Scientist: How can a binder grip a site of acidic side chains, amides and exposed backbone, where water competes for every hydrogen bond and a few rings offer nonpolar packing? The target is a GIY-YIG nuclease family protein from a Candidatus Lokiarchaeota archaeon.

Its sequence is: MRGTYLLSVALEKDAHITIGALGEIFFPPGSYIYVGSAMAQRGALTLEHRVRRHLLSPDEKSIRWHIDYFLANRETSIVSIHLIPSKIRLECLIAEGLLSNCDNSIPKFGCSDCKCESHLFYFNEYPNLETMLR

The starting nanobody is: QVQLQESGGGLVQAGGSLRLSCKASGITDIINTMTWYRQAPGKERELVALINIRLSAKTVDSVKGRFTISRDNVQNTVYLEMNNLKPEDTAVYYCNAKTRSRGRQYWGQGTQVTVSS

Predicted structure:
Amino acid sequence: MRGTYLLSVALEKDAHITIGALGEIFFPPGSYIYVGSAMAQRGALTLEHRVRRHLLSPDEKSIRWHIDYFLANRETSIVSIHLIPSKIRLECLIAEGLLSNCDNSIPKFGCSDCKCESHLFYFNEYPNLETMLR
Amino acid sequence: QVQLQESGGGLVQAGGSLRLSCKASGITDIINTMTWYRQAPGKERELVALINIRLSAKTVDSVKGRFTISRDNVQNTVYLEMNNLKPEDTAVYYCNAKTRSRGRQYWGQGTQVTVSS
Repeated sequence: MRGTYLLSVALEKDAHITIGALGEIFFPPGSYIYVGSAMAQRGALTLEHRVRRHLLSPDEKSIRWHIDYFLANRETSIVSIHLIPSKIRLECLIAEGLLSNCDNSIPKFGCSDCKCESHLFYFNEYPNLETMLR
Repeated sequence: QVQLQESGGGLVQAGGSLRLSCKASGITDIINTMTWYRQAPGKERELVALINIRLSAKTVDSVKGRFTISRDNVQNTVYLEMNNLKPEDTAVYYCNAKTRSRGRQYWGQGTQVTVSS
């Protein structure tokens, strides 16, 4: 299945986390929304496999993407996952909507080609994604 | 043009208090979030506190209980009330505003806070 997914991640305490080549980044406690894409027809980059991989403990996977560094921190927990099945690439459109509504964002997070400003968005309080994604 | 002007910095003895303010002018967009950062000599800029347009605030653990952020949405002004100041709080304090349209961010020029022992 192809599509876009959103991870809602809670961070209980502030943290300094090294995010690959982005270096050490400070994260205040609160709610984070990560926008991911799974546009492959088969294999590890399908929607089902990508989401299942994020739910694995850090010991069960190698660190590959920016989100892997973030989720490896013990103070983070995935609280919900939203799936947006689509044959059309919606990742950056959704990220632009989150950028307009977030309290802050993590620059260049998950943006290897710099198409979007960020794929990780901070909210002081857990957002209502259904209202925000309309 | 949006411009941010910090004020209220200065020299204070350890245990003292200061109140910083930052006025945003030239606003043509909604300001989602106003944030205080600080930068000590030889260190990277770090977040201190932030407050959104709904007046929901967060402070970092190192200043929790000592610093209070507040915001006046009519005046587009953010404040940082700093109590029980310590020498490690010595830094240039910067105001940041994030607007709704395209998540644009604006920075002030900073105000020096120096805490002597």

Colleague: Nothing here is assayed; all structures and binding effects are model predictions. Numbering runs sequentially along each chain, not by an antibody scheme. The binder's framework covers target Phe26, CDR1 and CDR2 meet target Asp103, and CDR3 lies along target Leu99 to Cys102.

Scientist: Does K58R, in CDR2, tend to improve or spoil binding?

Colleague: It is predicted to improve it. Binder Lys58 only rests against target Asn124. Arginine adds hydrogen bonds to that residue's side chain and backbone, and to the backbone of target Pro29. Its broader array of donors probably suits this loop. This candidate becomes the baseline, our best design so far.

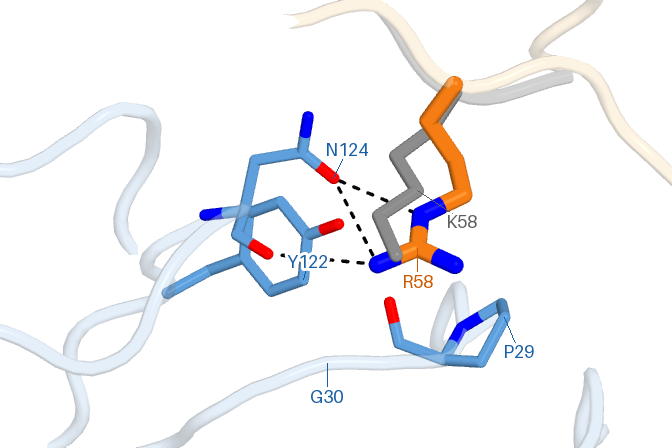
K58R is shown with the old side chain gray, the new one orange, and target Pro29, Gly30, Tyr122 and Asn124 blue. Here and below, any dashes link polar atoms that lie close in one sampled model; the discussion ignores those that don't recur across predictions.

Scientist: Is binding enhanced by R100I, in CDR3?

Colleague: No, predicted binding is greatly diminished. Binder Arg100 touches target Ser100 and hydrogen-bonds to target Asn101. An isoleucine side chain cannot make that bond, which may be why no reliable pose emerges.

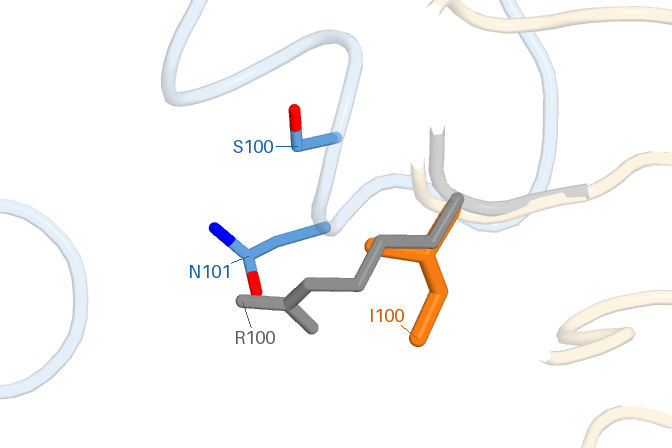
R100I is overlaid on the earlier pose beside target Ser100 and Asn101.

Scientist: Rank S56K+R100S+R102Q against the baseline: which binds more strongly?

Colleague: The baseline, by a wide predicted margin. There, binder Ser56 hydrogen-bonds to target Asn124, binder Arg100 bonds to target Asn101, and binder Arg102 grazes target Leu99. The candidate cannot be placed with confidence, and no single edit can take the blame.

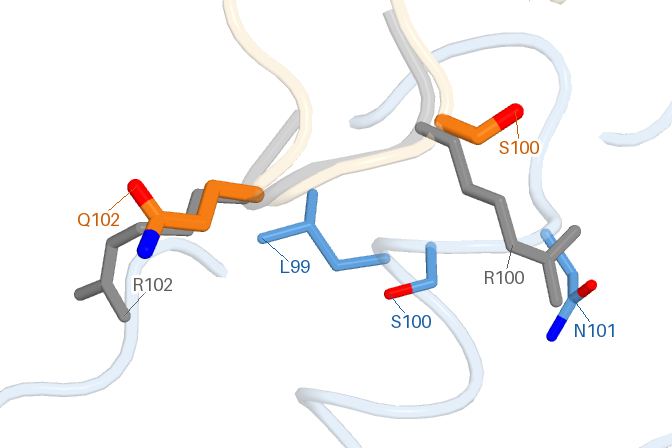
R100S and R102Q are overlaid on the earlier pose near target Leu99, Ser100 and Asn101.

Scientist: If G103A, in CDR3, were the only difference, would binding remain the same?

Colleague: No, it is expected to fall sharply. Alanine settles against target Leu99, which glycine only brushes, but binder Arg54 loses its salt bridge to target Asp103, and binder Arg100 its packing against target Ser100. The loop may need glycine's flexibility.

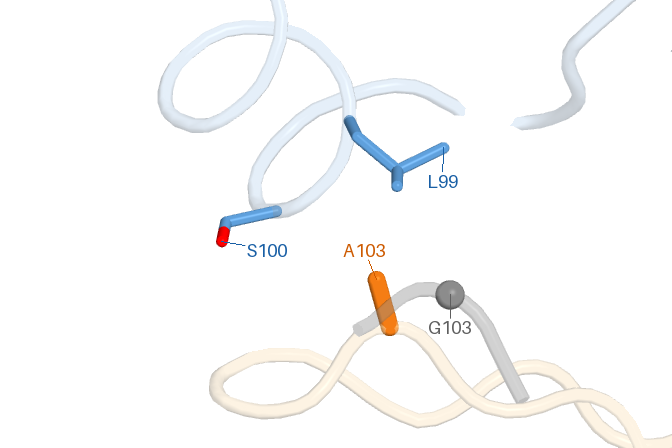
G103A is shown beside target Leu99 and Ser100.

Scientist: I53R, in CDR2: keep or toss?

Colleague: Toss; modelled binding is far worse. Neither residue holds a steady target contact, yet hydrogen bonds from binder Thr33 to target Asp103 and binder Asn52 to target Glu125 disappear. That suggests an indirect effect on loop shape.

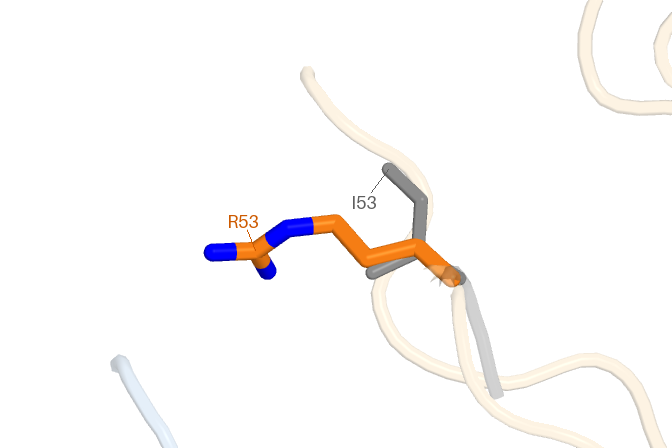
I53R is shown with no target residue near enough to draw.

Scientist: Does T33S, in CDR1, bring about stronger binding?

Colleague: Yes, stronger binding is predicted. Like threonine, serine sits against target Asp103 and bonds to its backbone, though the bond to its side chain goes, as does binder Arg54's salt bridge to it. These losses do not explain the gain. The baseline now carries K58R+T33S.

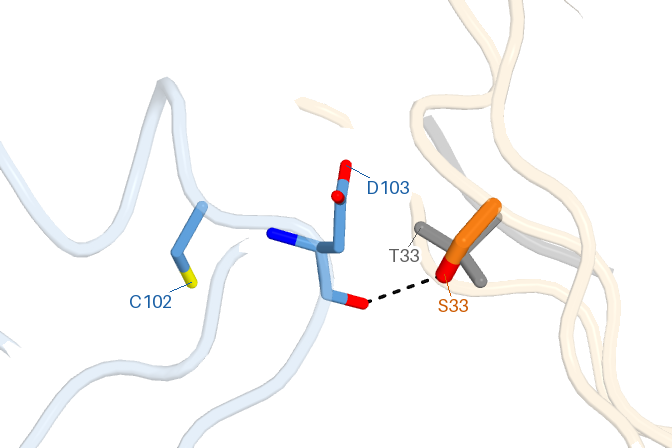
T33S is shown beside target Cys102 and Asp103.

Scientist: Would L50I, in CDR2, tend to help or spoil binding?

Colleague: It spoils predicted binding badly. Leucine skims target Asp103 and Tyr122, while isoleucine presses on both. However, binder Asn52 loses its bond to target Glu125, and binder Lys98 its bond to the backbone of target Cys102. Closer local packing may come at their expense.

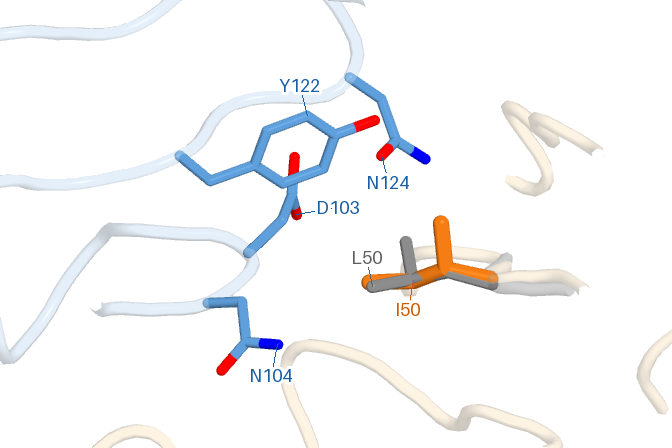
L50I is shown among target Asp103, Asn104, Tyr122 and Asn124.

Scientist: Does L50D+R58L+R102F enhance binding?

Colleague: No, computed binding is much diminished, with no dependable pose. Binder Asp50 would bring negative charge near target Asp103, leucine would remove binder Arg58's donors beside target Asn124, and binder Phe102 would put a ring near target Leu99. Any of these could contribute.

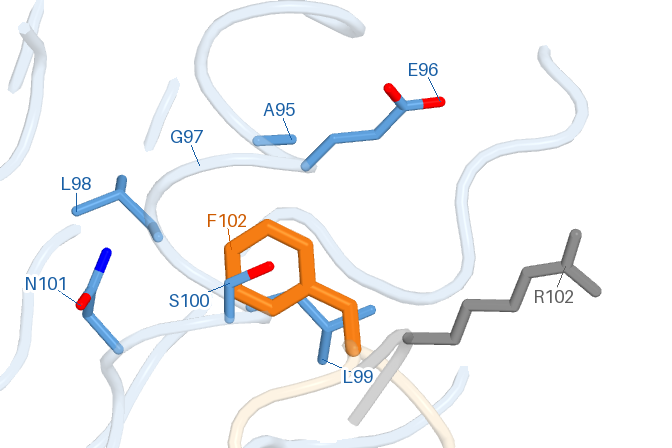
R102F is overlaid on the earlier pose along target Ala95 to Asn101.

Scientist: Which binds more strongly, A57V in CDR2 or the baseline?

Colleague: The baseline is predicted to be far stronger. Alanine and valine both just graze target Asn124, and the framework even gains contacts with target Phe26, Pro28 and Asn104. The contacts leave this loss unexplained.

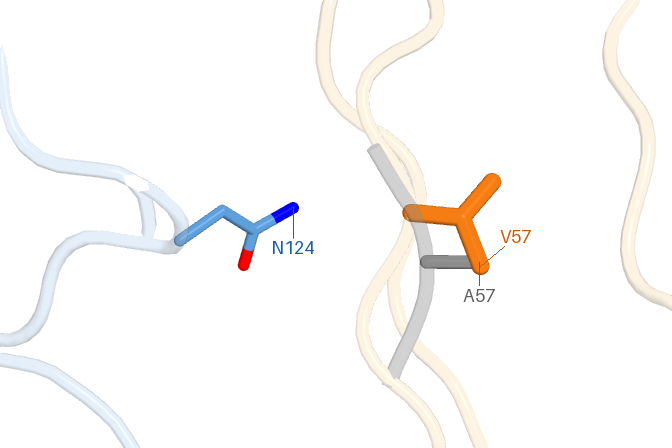
A57V is shown beside target Asn124.

Scientist: With N32Y+S33Y+G103R, would binding stay the same?

Colleague: No, modelled binding drops steeply. In the baseline, binder Asn32 skims target Ser100 to Asp103, binder Ser33 bonds to the last of these, and binder Gly103 brushes target Leu99. Three larger side chains may crowd that stretch, but there is no trustworthy pose to inspect.

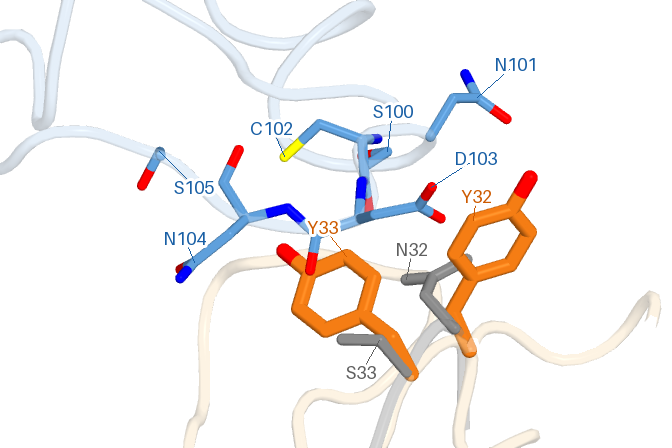
N32Y and S33Y are overlaid on the earlier pose along target Ser100 to Ser105.

Scientist: S33N alone: keep or toss?

Colleague: Toss; expected binding worsens greatly. Binder Ser33 hydrogen-bonds to the backbone of target Asp103, whereas asparagine leaves the pose uncertain. Since serine also beats threonine, this spot seems to favor a very small polar residue.

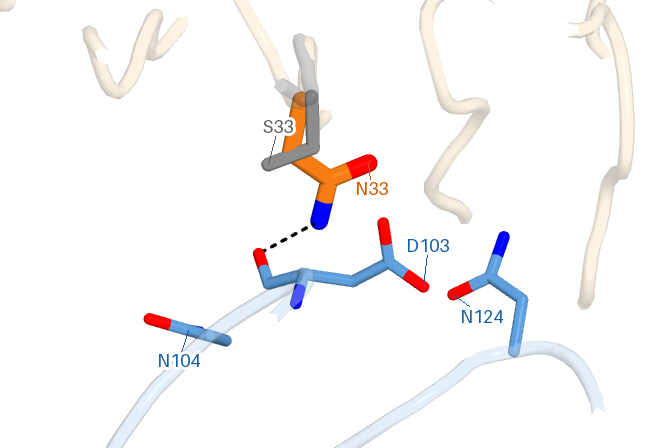
S33N is shown with target Asp103, Asn104 and Asn124.

Scientist: Does R54Q+A57S+R102P give stronger binding?

Colleague: No, predicted binding weakens severely, and no convincing pose forms. Glutamine cannot keep the salt bridge that binder Arg54 now makes with target Glu125. The other two positions only brush the target, though proline could distort CDR3. Their effects cannot be separated.

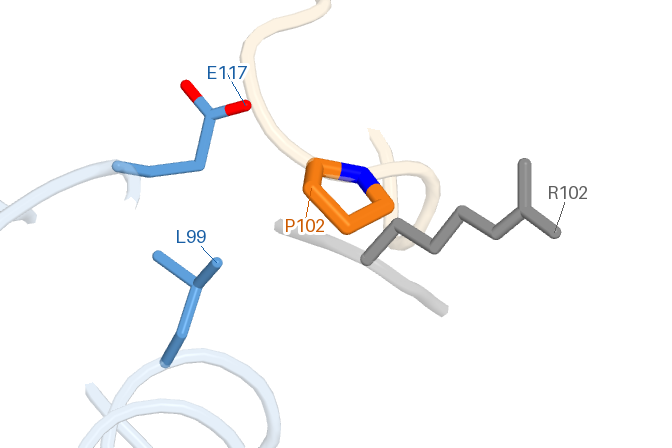
R102P is shown with target Leu99 and Glu117.

Scientist: Does D29S+I53R+L55Q tend to improve or spoil binding?

Colleague: It tends to spoil it in the predictions. None of these CDR1 and CDR2 positions steadily touches the target, before or after. Binder Asn32 and Lys98 each gain a contact, so the interface offers no clear explanation.

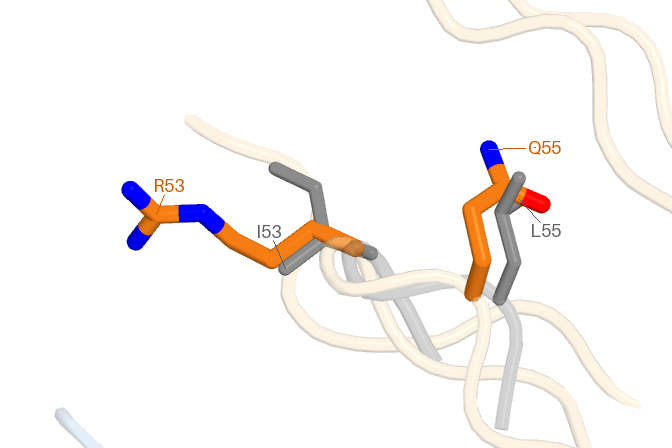
I53R and L55Q are shown with no target residue close enough to draw.

Scientist: Is binding enhanced by R100K?

Colleague: No, computed binding is essentially unaltered. Binder Arg100 leans on target Ser100 in this baseline. Lysine keeps that contact, adds a bond to it through its own backbone, and hydrogen-bonds to target Asn101. Either long, positive side chain seems acceptable, and the baseline stays.

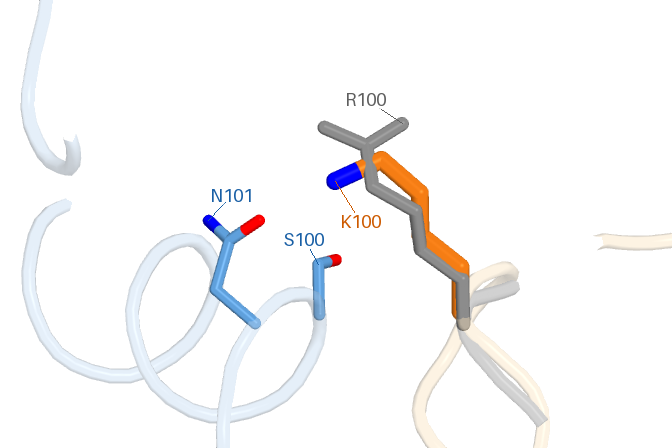
R100K is shown beside target Ser100 and Asn101.

Scientist: How does R102I rank against the baseline?

Colleague: The baseline has much stronger predicted binding. Binder Arg102 only grazes target Leu99, so its contacts hardly explain why isoleucine yields no reliable pose. Its charge or its influence on CDR3 shape might matter.

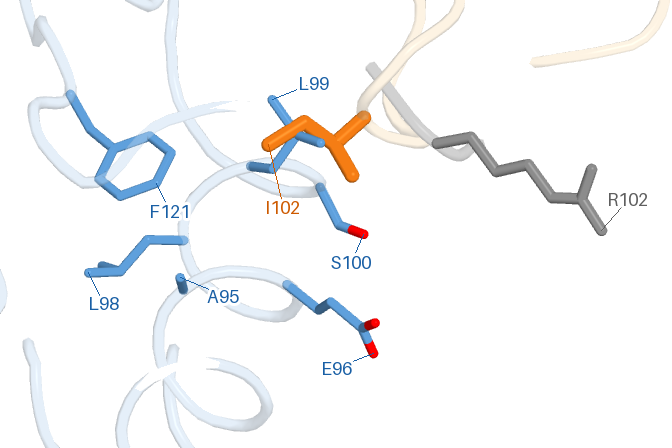
R102I is overlaid on the earlier pose near target Glu96, Leu99 and Phe121.

Scientist: If L50I+R100K+Q105N were the only difference, would binding remain the same?

Colleague: No, it is predicted to increase, and all three edits carry forward. Binder Ile50 fits against target Asp103 and Tyr122, which leucine only skims, and its backbone bonds to target Asn124. Binder Lys100 adds bonds to target Ser100 and Asn101, while binder Asn105 gives up glutamine's light touch on target Asn104. Alone, L50I is far worse and R100K neutral, so the gain may come from Q105N or from the combination.

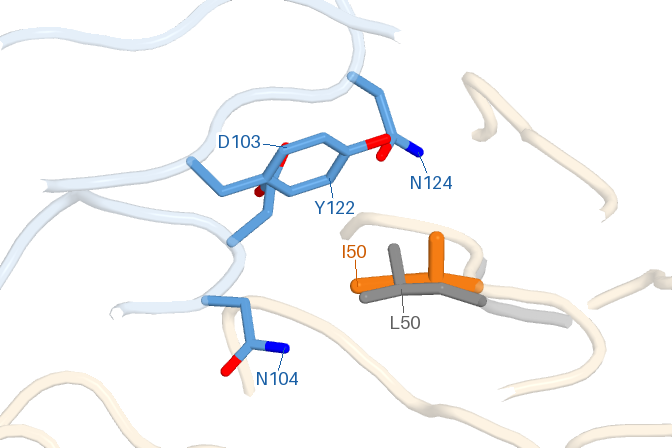
L50I is shown with target Asp103, Asn104, Tyr122 and Asn124.

Scientist: Which design is best overall?

Colleague: T33S+L50I+K58R+R100K+Q105N, with a confidently modelled interface and far better predicted binding than the start.

Its sequence is: QVQLQESGGGLVQAGGSLRLSCKASGITDIINSMTWYRQAPGKERELVAIINIRLSARTVDSVKGRFTISRDNVQNTVYLEMNNLKPEDTAVYYCNAKTKSRGRNYWGQGTQVTVSS

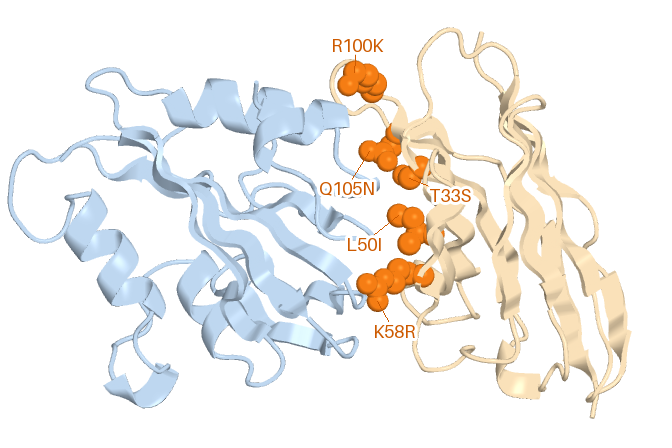
The final complex shows the target pale blue, the binder pale orange, and side chains that differ from the start as orange spheres.

Scientist: So what does this target want from a binder?

Colleague: The predictions favor hydrogen bonds along target Leu99 to Asp103, many to backbone. On the binder, that means small, polar Ser33, the amides Asn32 and Asn52, and long, positive side chains at 98 and 100. They also favor binder Arg58 reaching target Pro29 and Asn124, with binder Ser56 bonding nearby. For nonpolar packing, binder Leu47 and Val60 cover target Phe26, and binder Ile50 meets target Tyr122, though isoleucine is favored only alongside its companion edits.

The predictions disfavor enlarging binder Ser33, Ala57 or Gly103, placing isoleucine at 100 or 102, and placing arginine at 53. Residues that scarcely touch the target can still matter, and extra contacts do not by themselves mean stronger predicted binding.